Scientist: The target is the HTH araC/xylS-type domain-containing protein from Oceanicoccus sagamiensis, possibly one domain of it.
Target sequence: MLFFIYQKITMTPMTYQQKVKSAIGSTLDFNSLPSQEAVARQLHMSARTLTRRLRAENTSFKQVLDLYIEQMIMPLIDDCQYGIEDVARRSGYATKESFTHAFYRWKGVTPTEYRRRIMLAATG
Starting binder, a 68-residue minibinder and the first template: QRKEFKFLYHIFKFQKNDIPNPEGQKAFEKAAEPLEKAIKSGDDKGAKEAYEKLKEEYKKIIKKFISQ

Predicted complex (target, then binder):
């Protein structure tokens, strides 16, 4: 919210990572992760050009996508009403195994261990 | 089915927060009204259909702001 209000007030143009984040959201269909080629096409540029633009912003398509998916699903993981398999199925990763590897990259533990820790802290 | 509606509603709220300016957020909120009504009334088929339409409206809103 604050970033959105600041951008409106300052008339600051969207960065390429912001444009990519918005384009990822528009192509997400719960069955697959969007490709860089598809996102670049939506932004009317080649994947190579998009790579260069993101590098100038000290990031990459993979980093922007990874952060986007993490931000989308972590509230569902934190809300223990959703099964880990259900969240994984709706994450865009093709398998539970690929989801688990991504989750480990984000949090340093498996999804099951992460929930065990937050459930223990909640009952503490 | 109940899990599906909660998940769809979560996705809607997340995508709204990702829209970069107030005009886009307002347009998305207006396009989401049929989904919100279907969820409140327990209309499972209507909610699913409204969500698919909302996804298409999200694409249009985002395209408008990223095509410059």
């Amino acid at each position: 919210m604050l970033f959105f209000i600041y951008q409106k007030i300052t008339m600051t143009p969207m960065t390429y990572q912001q444009k990519v984040k918005s384009a990822i959201g528009s192509t997400l269909d719960f069955n697959s992760l969007p490709s860089q080629e598809a996102v670049a096409r939506q932004l009317h540029m080649s994947a190579r050009t998009l790579t260069r633009r993101l590098r100038a912003e000290n990031t990459s398509f993979k980093q922007v996508l990874d952060l986007y998916i993490e931000q989308m699903i972590m509230p569902l993981i934190d809300d223990c009403q959703y099964g880990i398999e259900d969240v994984a199925r709706r994450s865009g990763y093709a398998t539970k195994e690929s989801f688990t590897h991504a989750f480990y990259r984000w949090k340093g533990v498996t999804p099951t261990e992460y929930r065990r820790r937050i459930m223990l802290a909640a009952t503490g | 089915q109940r899990k599906e509606f909660k998940f769809l509603y979560h996705i809607f709220k997340f995508q709204k927060n990702d829209i970069p300016n107030p005009e886009g957020q307002k347009a998305f909120e207006k396009a989401a009204e049929p989904l919100e009504k279907a969820i409140k009334s327990g209309d499972d088929k209507g909610a699913k259909e409204a969500y698919e339409k909302l996804k298409e409206e999200y694409k249009k809103i985002i395209k408008k702001f990223i095509s410059q």
All structures and binding effects discussed here come from computer models, not from laboratory measurements.

The first mutant is F14Y + S67V, with one swap in the binder's helix 1 and one in its helix 3. How does it fare?

Colleague: It ranks worse than the template, so the starting design stays. The models don't settle on a reliable placement for either one, so there are no contacts to explain the drop. In general, F14Y adds a polar hydroxyl to a ring, while S67V trades a small polar side chain for a nonpolar one. The pair can't tell us which matters.

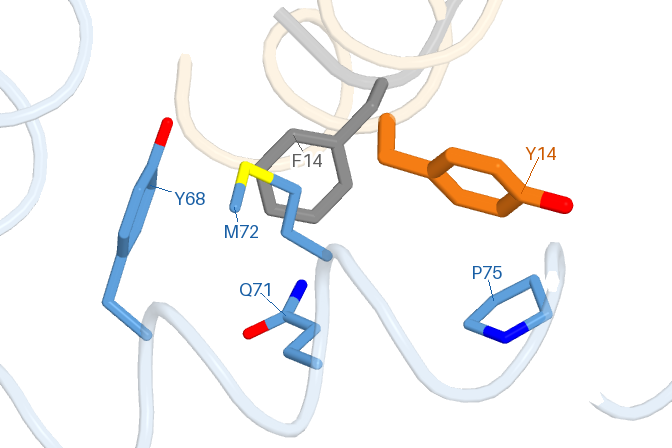
Close-up of F14Y, with the old side chain in gray, the new one in orange and target residues Y68, Q71, M72 and P75 in blue. Here and below, any dashes link polar atoms that lie close in one sampled model; the text goes by what most predictions agree on, which may be fewer bonds.

Scientist: Next is E4R + F14W + I66V. Positions 4 and 14 are in helix 1, and 66 is in helix 3.

Colleague: This mutant underperforms the template in silico, and none of its swaps is kept. E4R reverses a charge, F14W enlarges an aromatic side chain and I66V trims a nonpolar one. With the docked arrangement still uncertain, the loss can't be assigned to any of them.

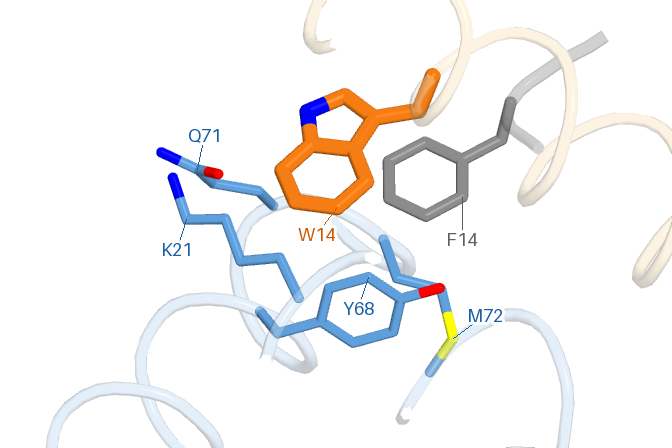
Close-up of F14W, with target residues K21, Y68, Q71 and M72.

Scientist: What about F7Y + I19Y, in helix 1 and the loop after it?

Colleague: Predicted affinity is lower, and the template is unchanged. Both swaps introduce a tyrosine, which is aromatic but carries a polar hydroxyl. Whether that hydroxyl is the problem is unknown, because no dependable contacts are available before or after.

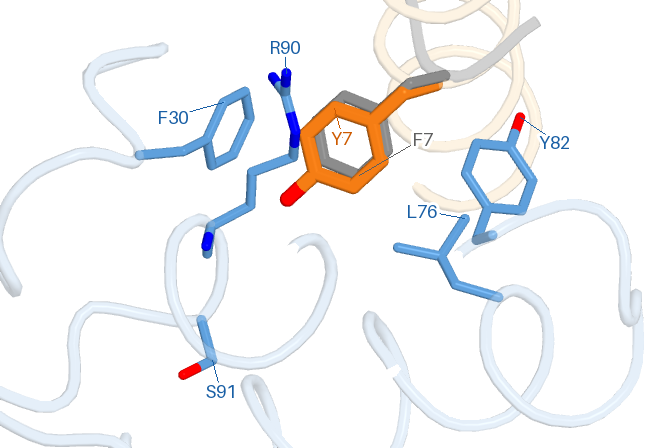
Close-up of F7Y, with target residues F30, L76, Y82, R90 and S91.

Scientist: Then L8V + I11P + N21L, two swaps in helix 1 and one in the loop.

Colleague: It is predicted to be deleterious, so the starting design remains the template. I11P is a plausible contributor, since proline tends to disrupt a helix when placed inside one. That is general chemistry rather than something the contacts show, and the other two swaps may matter as well.

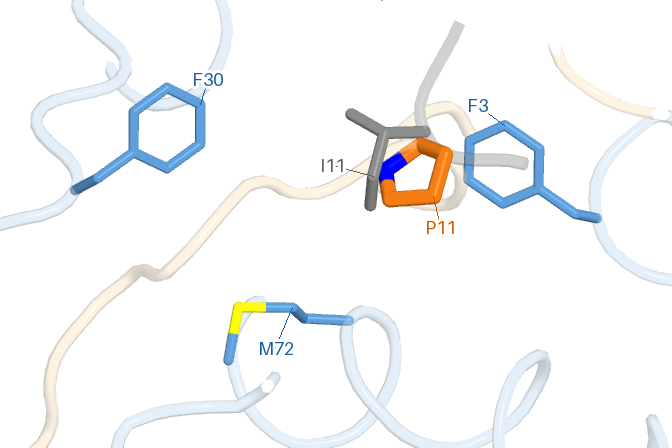
Close-up of I11P, with target residues F3, F30 and M72.

Scientist: How does F7S + Q15A do? Both positions are in helix 1.

Colleague: It ranks worse, and neither swap is carried forward. F7S replaces a large nonpolar side chain with a small polar one, and Q15A removes a polar group. Either could cost something, but the interface is still too uncertain to say which.

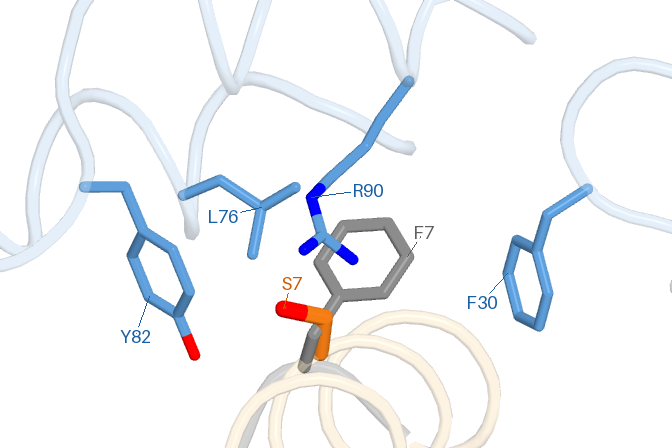
Close-up of F7S, with target residues F30, L76, Y82 and R90.

Scientist: And K3R + E4D + K6L, near the start of helix 1?

Colleague: This one is predicted to be about neutral, so the template stays as it is. K3R and E4D both preserve charge, while K6L gives up a positive charge for a nonpolar side chain. The combined effect is close to nil, though opposing effects could be hidden inside it.

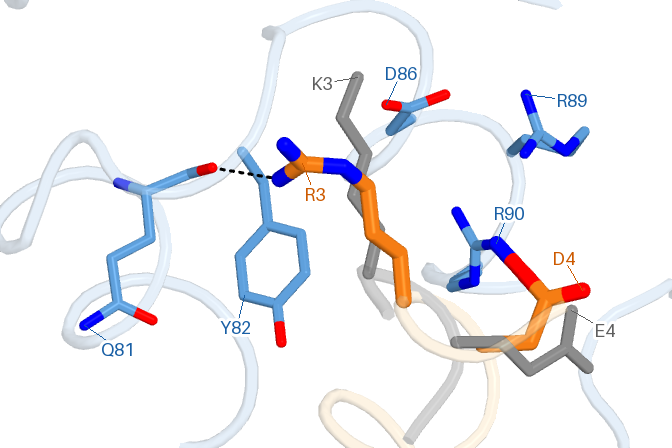
Close-up of K3R and E4D, with target residues Q81, Y82, D86, R89 and R90.

Scientist: Now F7M + D18F + I66L, with two swaps in helix 1 and one in helix 3.

Colleague: It ranks far better and becomes the new template, carrying all three swaps. The predicted interface is now confident enough to read. M7 lies against the target's L76, Y82, D86, V87 and R90. F18 touches K21, S22 and Y68, and its backbone hydrogen-bonds to S22. L66 contacts K19, A23, Q42 and L43. The swaps may help by placing nonpolar side chains at three separate patches, but the old contacts are unknown and no swap is isolated.

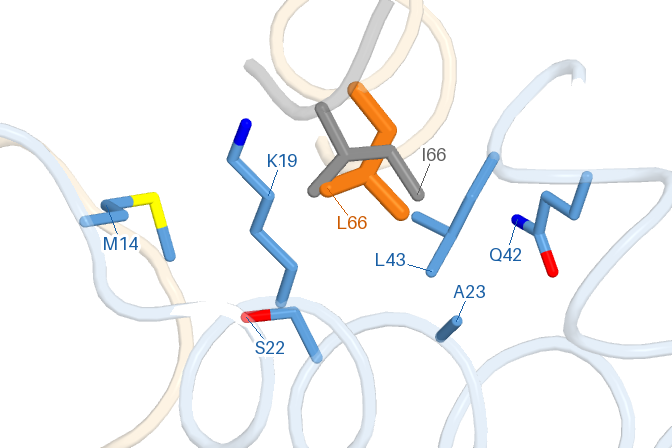
Close-up of I66L, with target residues M14, K19, S22, A23, Q42 and L43.

Scientist: On that template, what does H10R + P20V do? Position 10 is in helix 1 and position 20 is in the loop.

Colleague: It is predicted to diminish binding, so H10 and P20 stay. Yet R10 looks well placed: H10 touches only L76, whereas R10 also reaches Y82 and forms a salt bridge with D79. V20 keeps the proline's contact with M14. Elsewhere, Y58 loses a hydrogen bond to the backbone of S22, while Q15, I62 and F65 gain contacts. On balance, the contacts don't account for the lower rank.

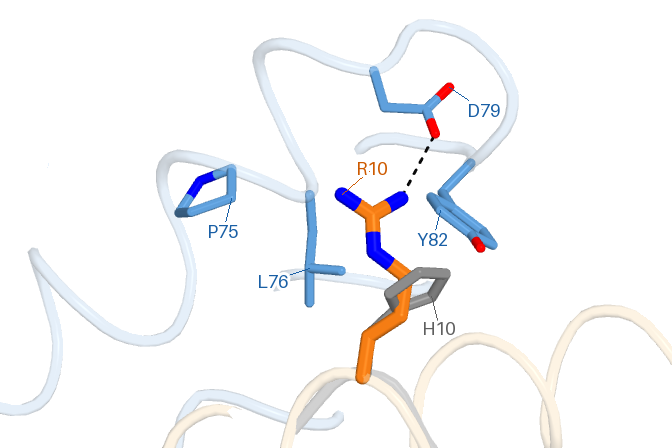
Close-up of H10R, with target residues P75, L76, D79 and Y82.

Scientist: Consider F12L + K40D, in helices 1 and 2.

Colleague: The mutant and the template rank about the same, and the template is retained. Neither position has a steady contact with the target before or after the swaps. That distance probably explains why even a reversed charge at position 40 has so little predicted effect.

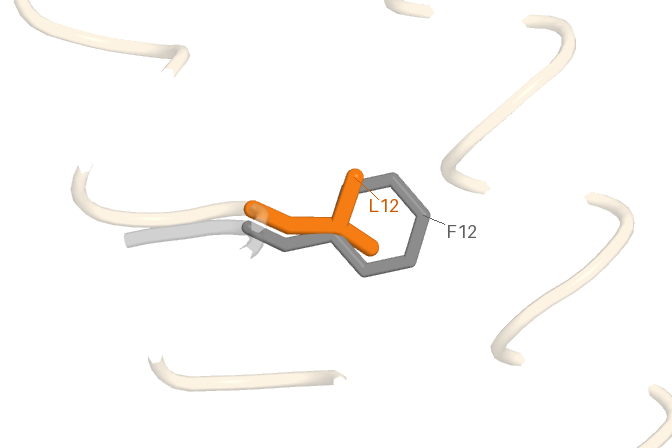
Close-up of F12L, with no target residue near enough to be drawn.

Scientist: What happens with F18L + I62V, in helices 1 and 3?

Colleague: It ranks worse, so F18 and I62 remain. L18 still touches K21 and Y68 and keeps the backbone hydrogen bond to S22, but it loses the side-chain contact with S22. V62 holds S22 and adds S26. A likely reason is that leucine is smaller than phenylalanine and lacks its ring, leaving a weaker fit at position 18. I62V isn't ruled out as a contributor.

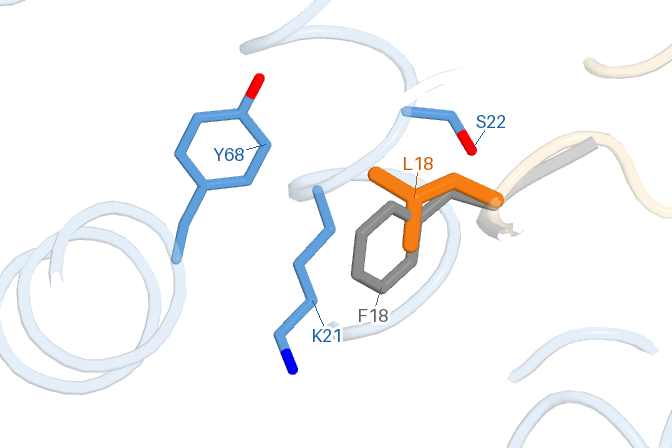
Close-up of F18L, with target residues K21, S22 and Y68.

Scientist: The next mutant is L8G + I11V + F14L, all within helix 1.

Colleague: It ranks far worse, and the template doesn't change. F14 spans Y68, Q71 and M72, while L14 reaches only M72 and P75. L8 has light contact with F30 and R90, and G8 keeps only a trace of the R90 contact. V11 retains all of its predecessor's partners: F30, M72 and L76. Lost nonpolar bulk at positions 8 and 14 is the likelier cause, though the two can't be separated.

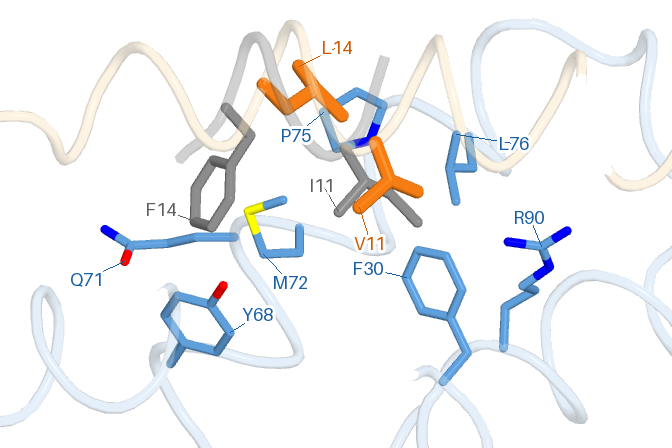
Close-up of I11V and F14L, with target residues F30, Y68, Q71, M72, P75, L76 and R90.

Scientist: And K6I + L8Y + Y51D, with two swaps in helix 1 and one in helix 3?

Colleague: Predicted affinity is much lower, so all three original residues stay. I6 makes fuller contact with Y82 than K6 does, but that doesn't rescue the mutant. Y8 loses L8's light touch on F30, and D51 loses the one Y51 has there. Weaker nonpolar contact around F30 may be the reason, with the share of each swap unknown.

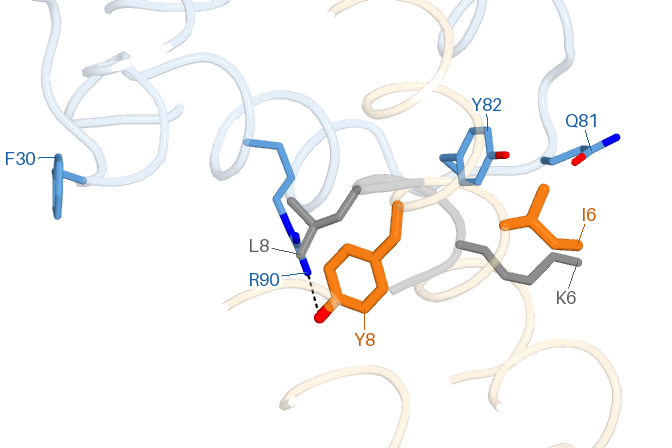
Close-up of L8Y and K6I, with target residues F30, Q81, Y82 and R90.

Scientist: How about M7W + L8D, side by side in helix 1?

Colleague: It is predicted to be strongly deleterious, and M7 and L8 are kept. W7 still contacts L76, Y82, V87 and R90 but gives up D86. D8 loses F30 and retains only a slight contact with R90. Nearby, I11 lets go of L76. A charged side chain suits a nonpolar neighbor such as F30 poorly, which may explain part of the drop, but the bulk of W7 could matter too.

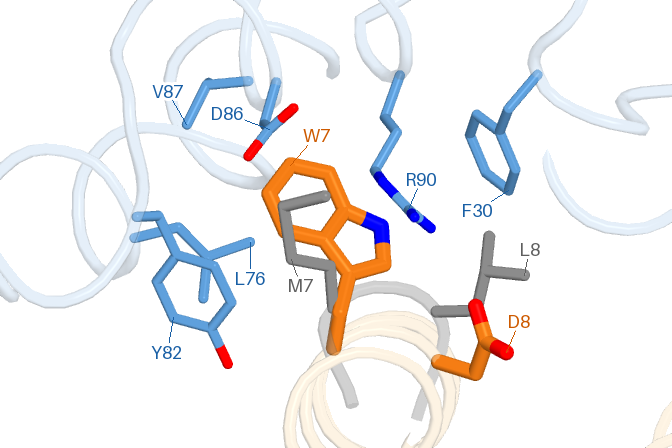
Close-up of M7W and L8D, with target residues F30, L76, Y82, D86, V87 and R90.

Scientist: Now H10R + K55R, in helices 1 and 3.

Colleague: This mutant outperforms the template in silico and replaces it, so R10 and R55 are carried forward. R10 touches L76 and Y82 and forms a salt bridge with D79, just as it does alongside P20V. K55 has no steady partner, whereas the side chain of R55 hydrogen-bonds to the backbone of L28. The added polar and charged contacts plausibly help. Since H10R also appears in a mutant that ranks worse, its company seems to matter: P20V may hurt, K55R may help, or both.

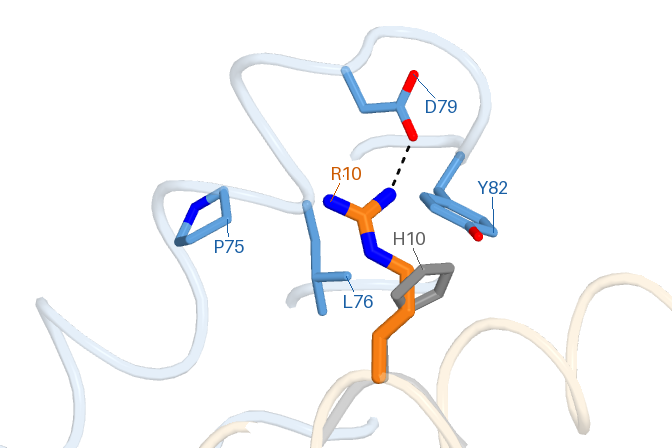
Close-up of H10R, with target residues P75, L76, D79 and Y82.

Scientist: Then Q15K + N17Q + K37R, with two swaps in helix 1 and one in helix 2.

Colleague: It ranks better again and becomes the template with all three swaps. Q15 touches G25 and hydrogen-bonds to Y68. K15 keeps the G25 contact but hydrogen-bonds to that residue's backbone instead. Positions 17 and 37 have no steady target contact in either version. Elsewhere, R55 gains a salt bridge with D29, and I11 trades F30 for R90. The new salt bridge is a reasonable explanation for the gain, but the contacts can't show which swap brings it about.

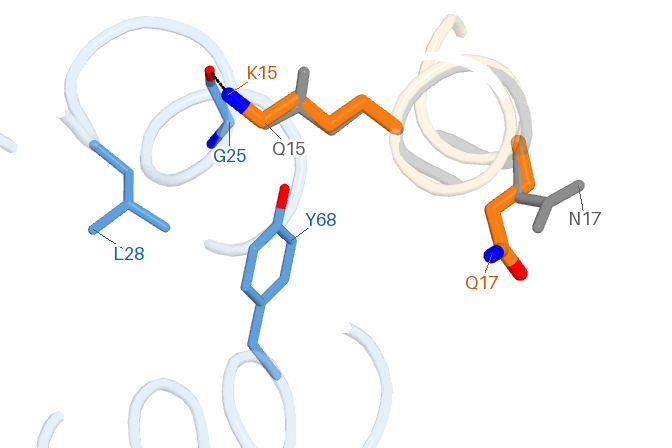
Close-up of Q15K and N17Q, with target residues G25, L28 and Y68.

Scientist: What does R10F + K15M do to that template, both in helix 1?

Colleague: It is predicted to diminish binding, so R10 and K15 stay. F10 loses the salt bridge with D79 and has only faint contact with L76 and Y82. M15 still touches G25 but can't make the side-chain hydrogen bond to its backbone. The salt bridge between R55 and D29 disappears as well. Loss of charge and polarity fits the result, without showing which swap costs more.

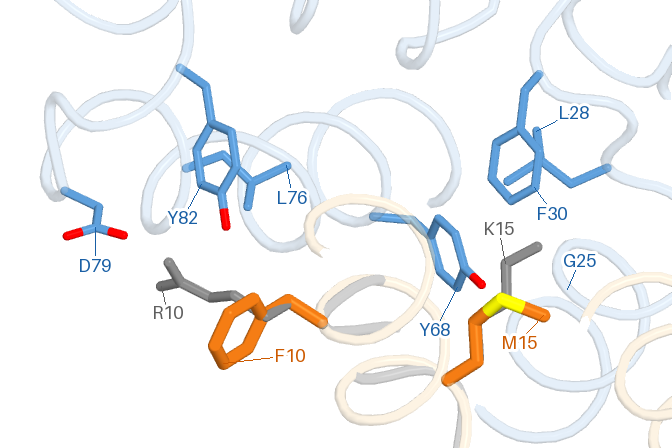
Close-up of R10F and K15M, with target residues G25, L28, F30, Y68, L76, D79 and Y82.

Scientist: Next, E4R + F14L + Y51W, with two swaps in helix 1 and one in helix 3.

Colleague: It ranks far worse, and the template holds. E4 forms a salt bridge with R90, but R4 puts a like charge close to it. L14 again trades Y68 and Q71 for P75 while keeping M72. W51 makes firmer contact with F30 than Y51 does, yet the mutant still falls. Charge repulsion at position 4 is a likely factor, with F14L a second suspect.

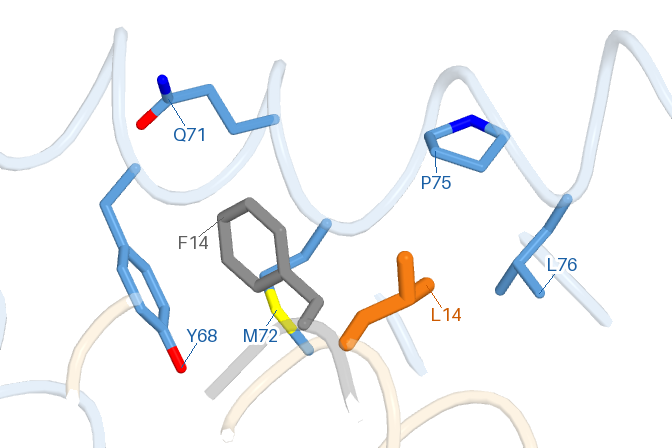
Close-up of F14L, with target residues Y68, Q71, M72, P75 and L76.

Scientist: And L35M + K64E, in helices 2 and 3?

Colleague: The prediction is essentially neutral, so the template keeps L35 and K64. Neither position has a steady target contact in either version. As with F12L + K40D, distance from the target is the simplest explanation.

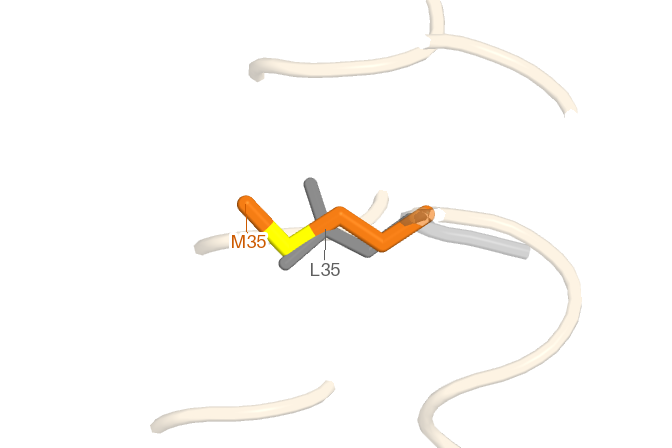
Close-up of L35M, with no target residue near enough to be drawn.

Scientist: What about L8F + I11F + F18L, all in helix 1?

Colleague: It ranks far worse, and nothing is carried forward. In the template, L8 touches F30 and R90, I11 touches M72, L76 and R90, and F18 touches K21 and Y68 with a backbone hydrogen bond to S22. For the mutant, the models no longer give a trustworthy placement, so its new contacts can't be read. The larger rings at positions 8 and 11 may fit poorly, but that is only an inference.

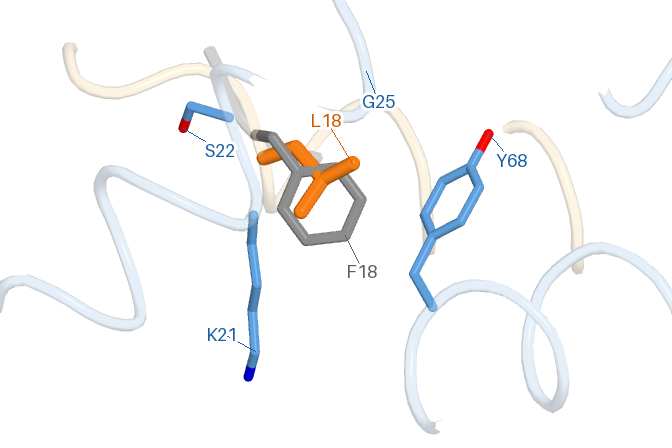
Close-up of F18L, with target residues K21, S22, G25 and Y68.

Scientist: Which design stands as the overall best?

Colleague: The template formed by Q15K + N17Q + K37R, which also carries F7M, D18F, I66L, H10R and K55R. It ranks far better than the starting design.
Final sequence: QRKEFKMLYRIFKFKKQFIPNPEGQKAFEKAAEPLERAIKSGDDKGAKEAYEKLREEYKKIIKKFLSQ

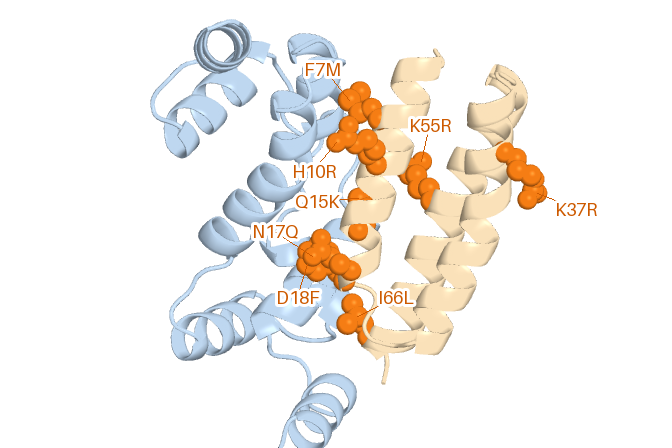
The whole final complex, with the target in pale blue, the binder in pale orange and the side chains that differ from the start as orange spheres.

Scientist: So what does this target want from a binder?

Colleague: The predictions favor a mostly nonpolar face on helix 1, bordered by well-placed charges, with helix 3 adding support.

Along helix 1, M7, L8, I11, F14 and F18 carry the nonpolar contacts. Position 7 favors methionine, while mutants with tyrosine, serine or tryptophan there all rank lower. Position 8 favors leucine: valine, glycine, tyrosine, aspartate and phenylalanine all appear in mutants that rank lower. Position 14 favors phenylalanine over tyrosine, tryptophan or leucine, and position 18 favors it over leucine. At position 11, proline and phenylalanine look risky, while valine keeps the contacts but is never tested alone. Nearly all these swaps come in combinations, so these are preferences, not proofs.

Charge should complement the target. An acid at position 4 suits R90, R10 suits D79 and R55 suits D29. K15 adds a hydrogen bond to the backbone of G25. Avoid a positive charge at position 4, and be wary of replacing R10 or K15 with nonpolar residues.

On helix 3, L66 sits against A23 and L43, while Y58, K59, I62 and F65 add contacts with G25, S26, S22 and M14. Leucine at 66 belongs to the mutant with the largest predicted gain, and valine there or at 62 appears only in mutants that rank lower. In the loop, P20 touches M14 and is best left alone, since P20V comes with a lower rank.

Positions far from the target, such as 12, 35, 40 and 64, tolerate the tested swaps with little predicted effect. They offer freedom to adjust other properties, but little leverage on binding. The broader caution is that a new contact doesn't guarantee a better rank: I6, W51 and R10 beside P20V all gain contacts in mutants that are predicted to bind less well.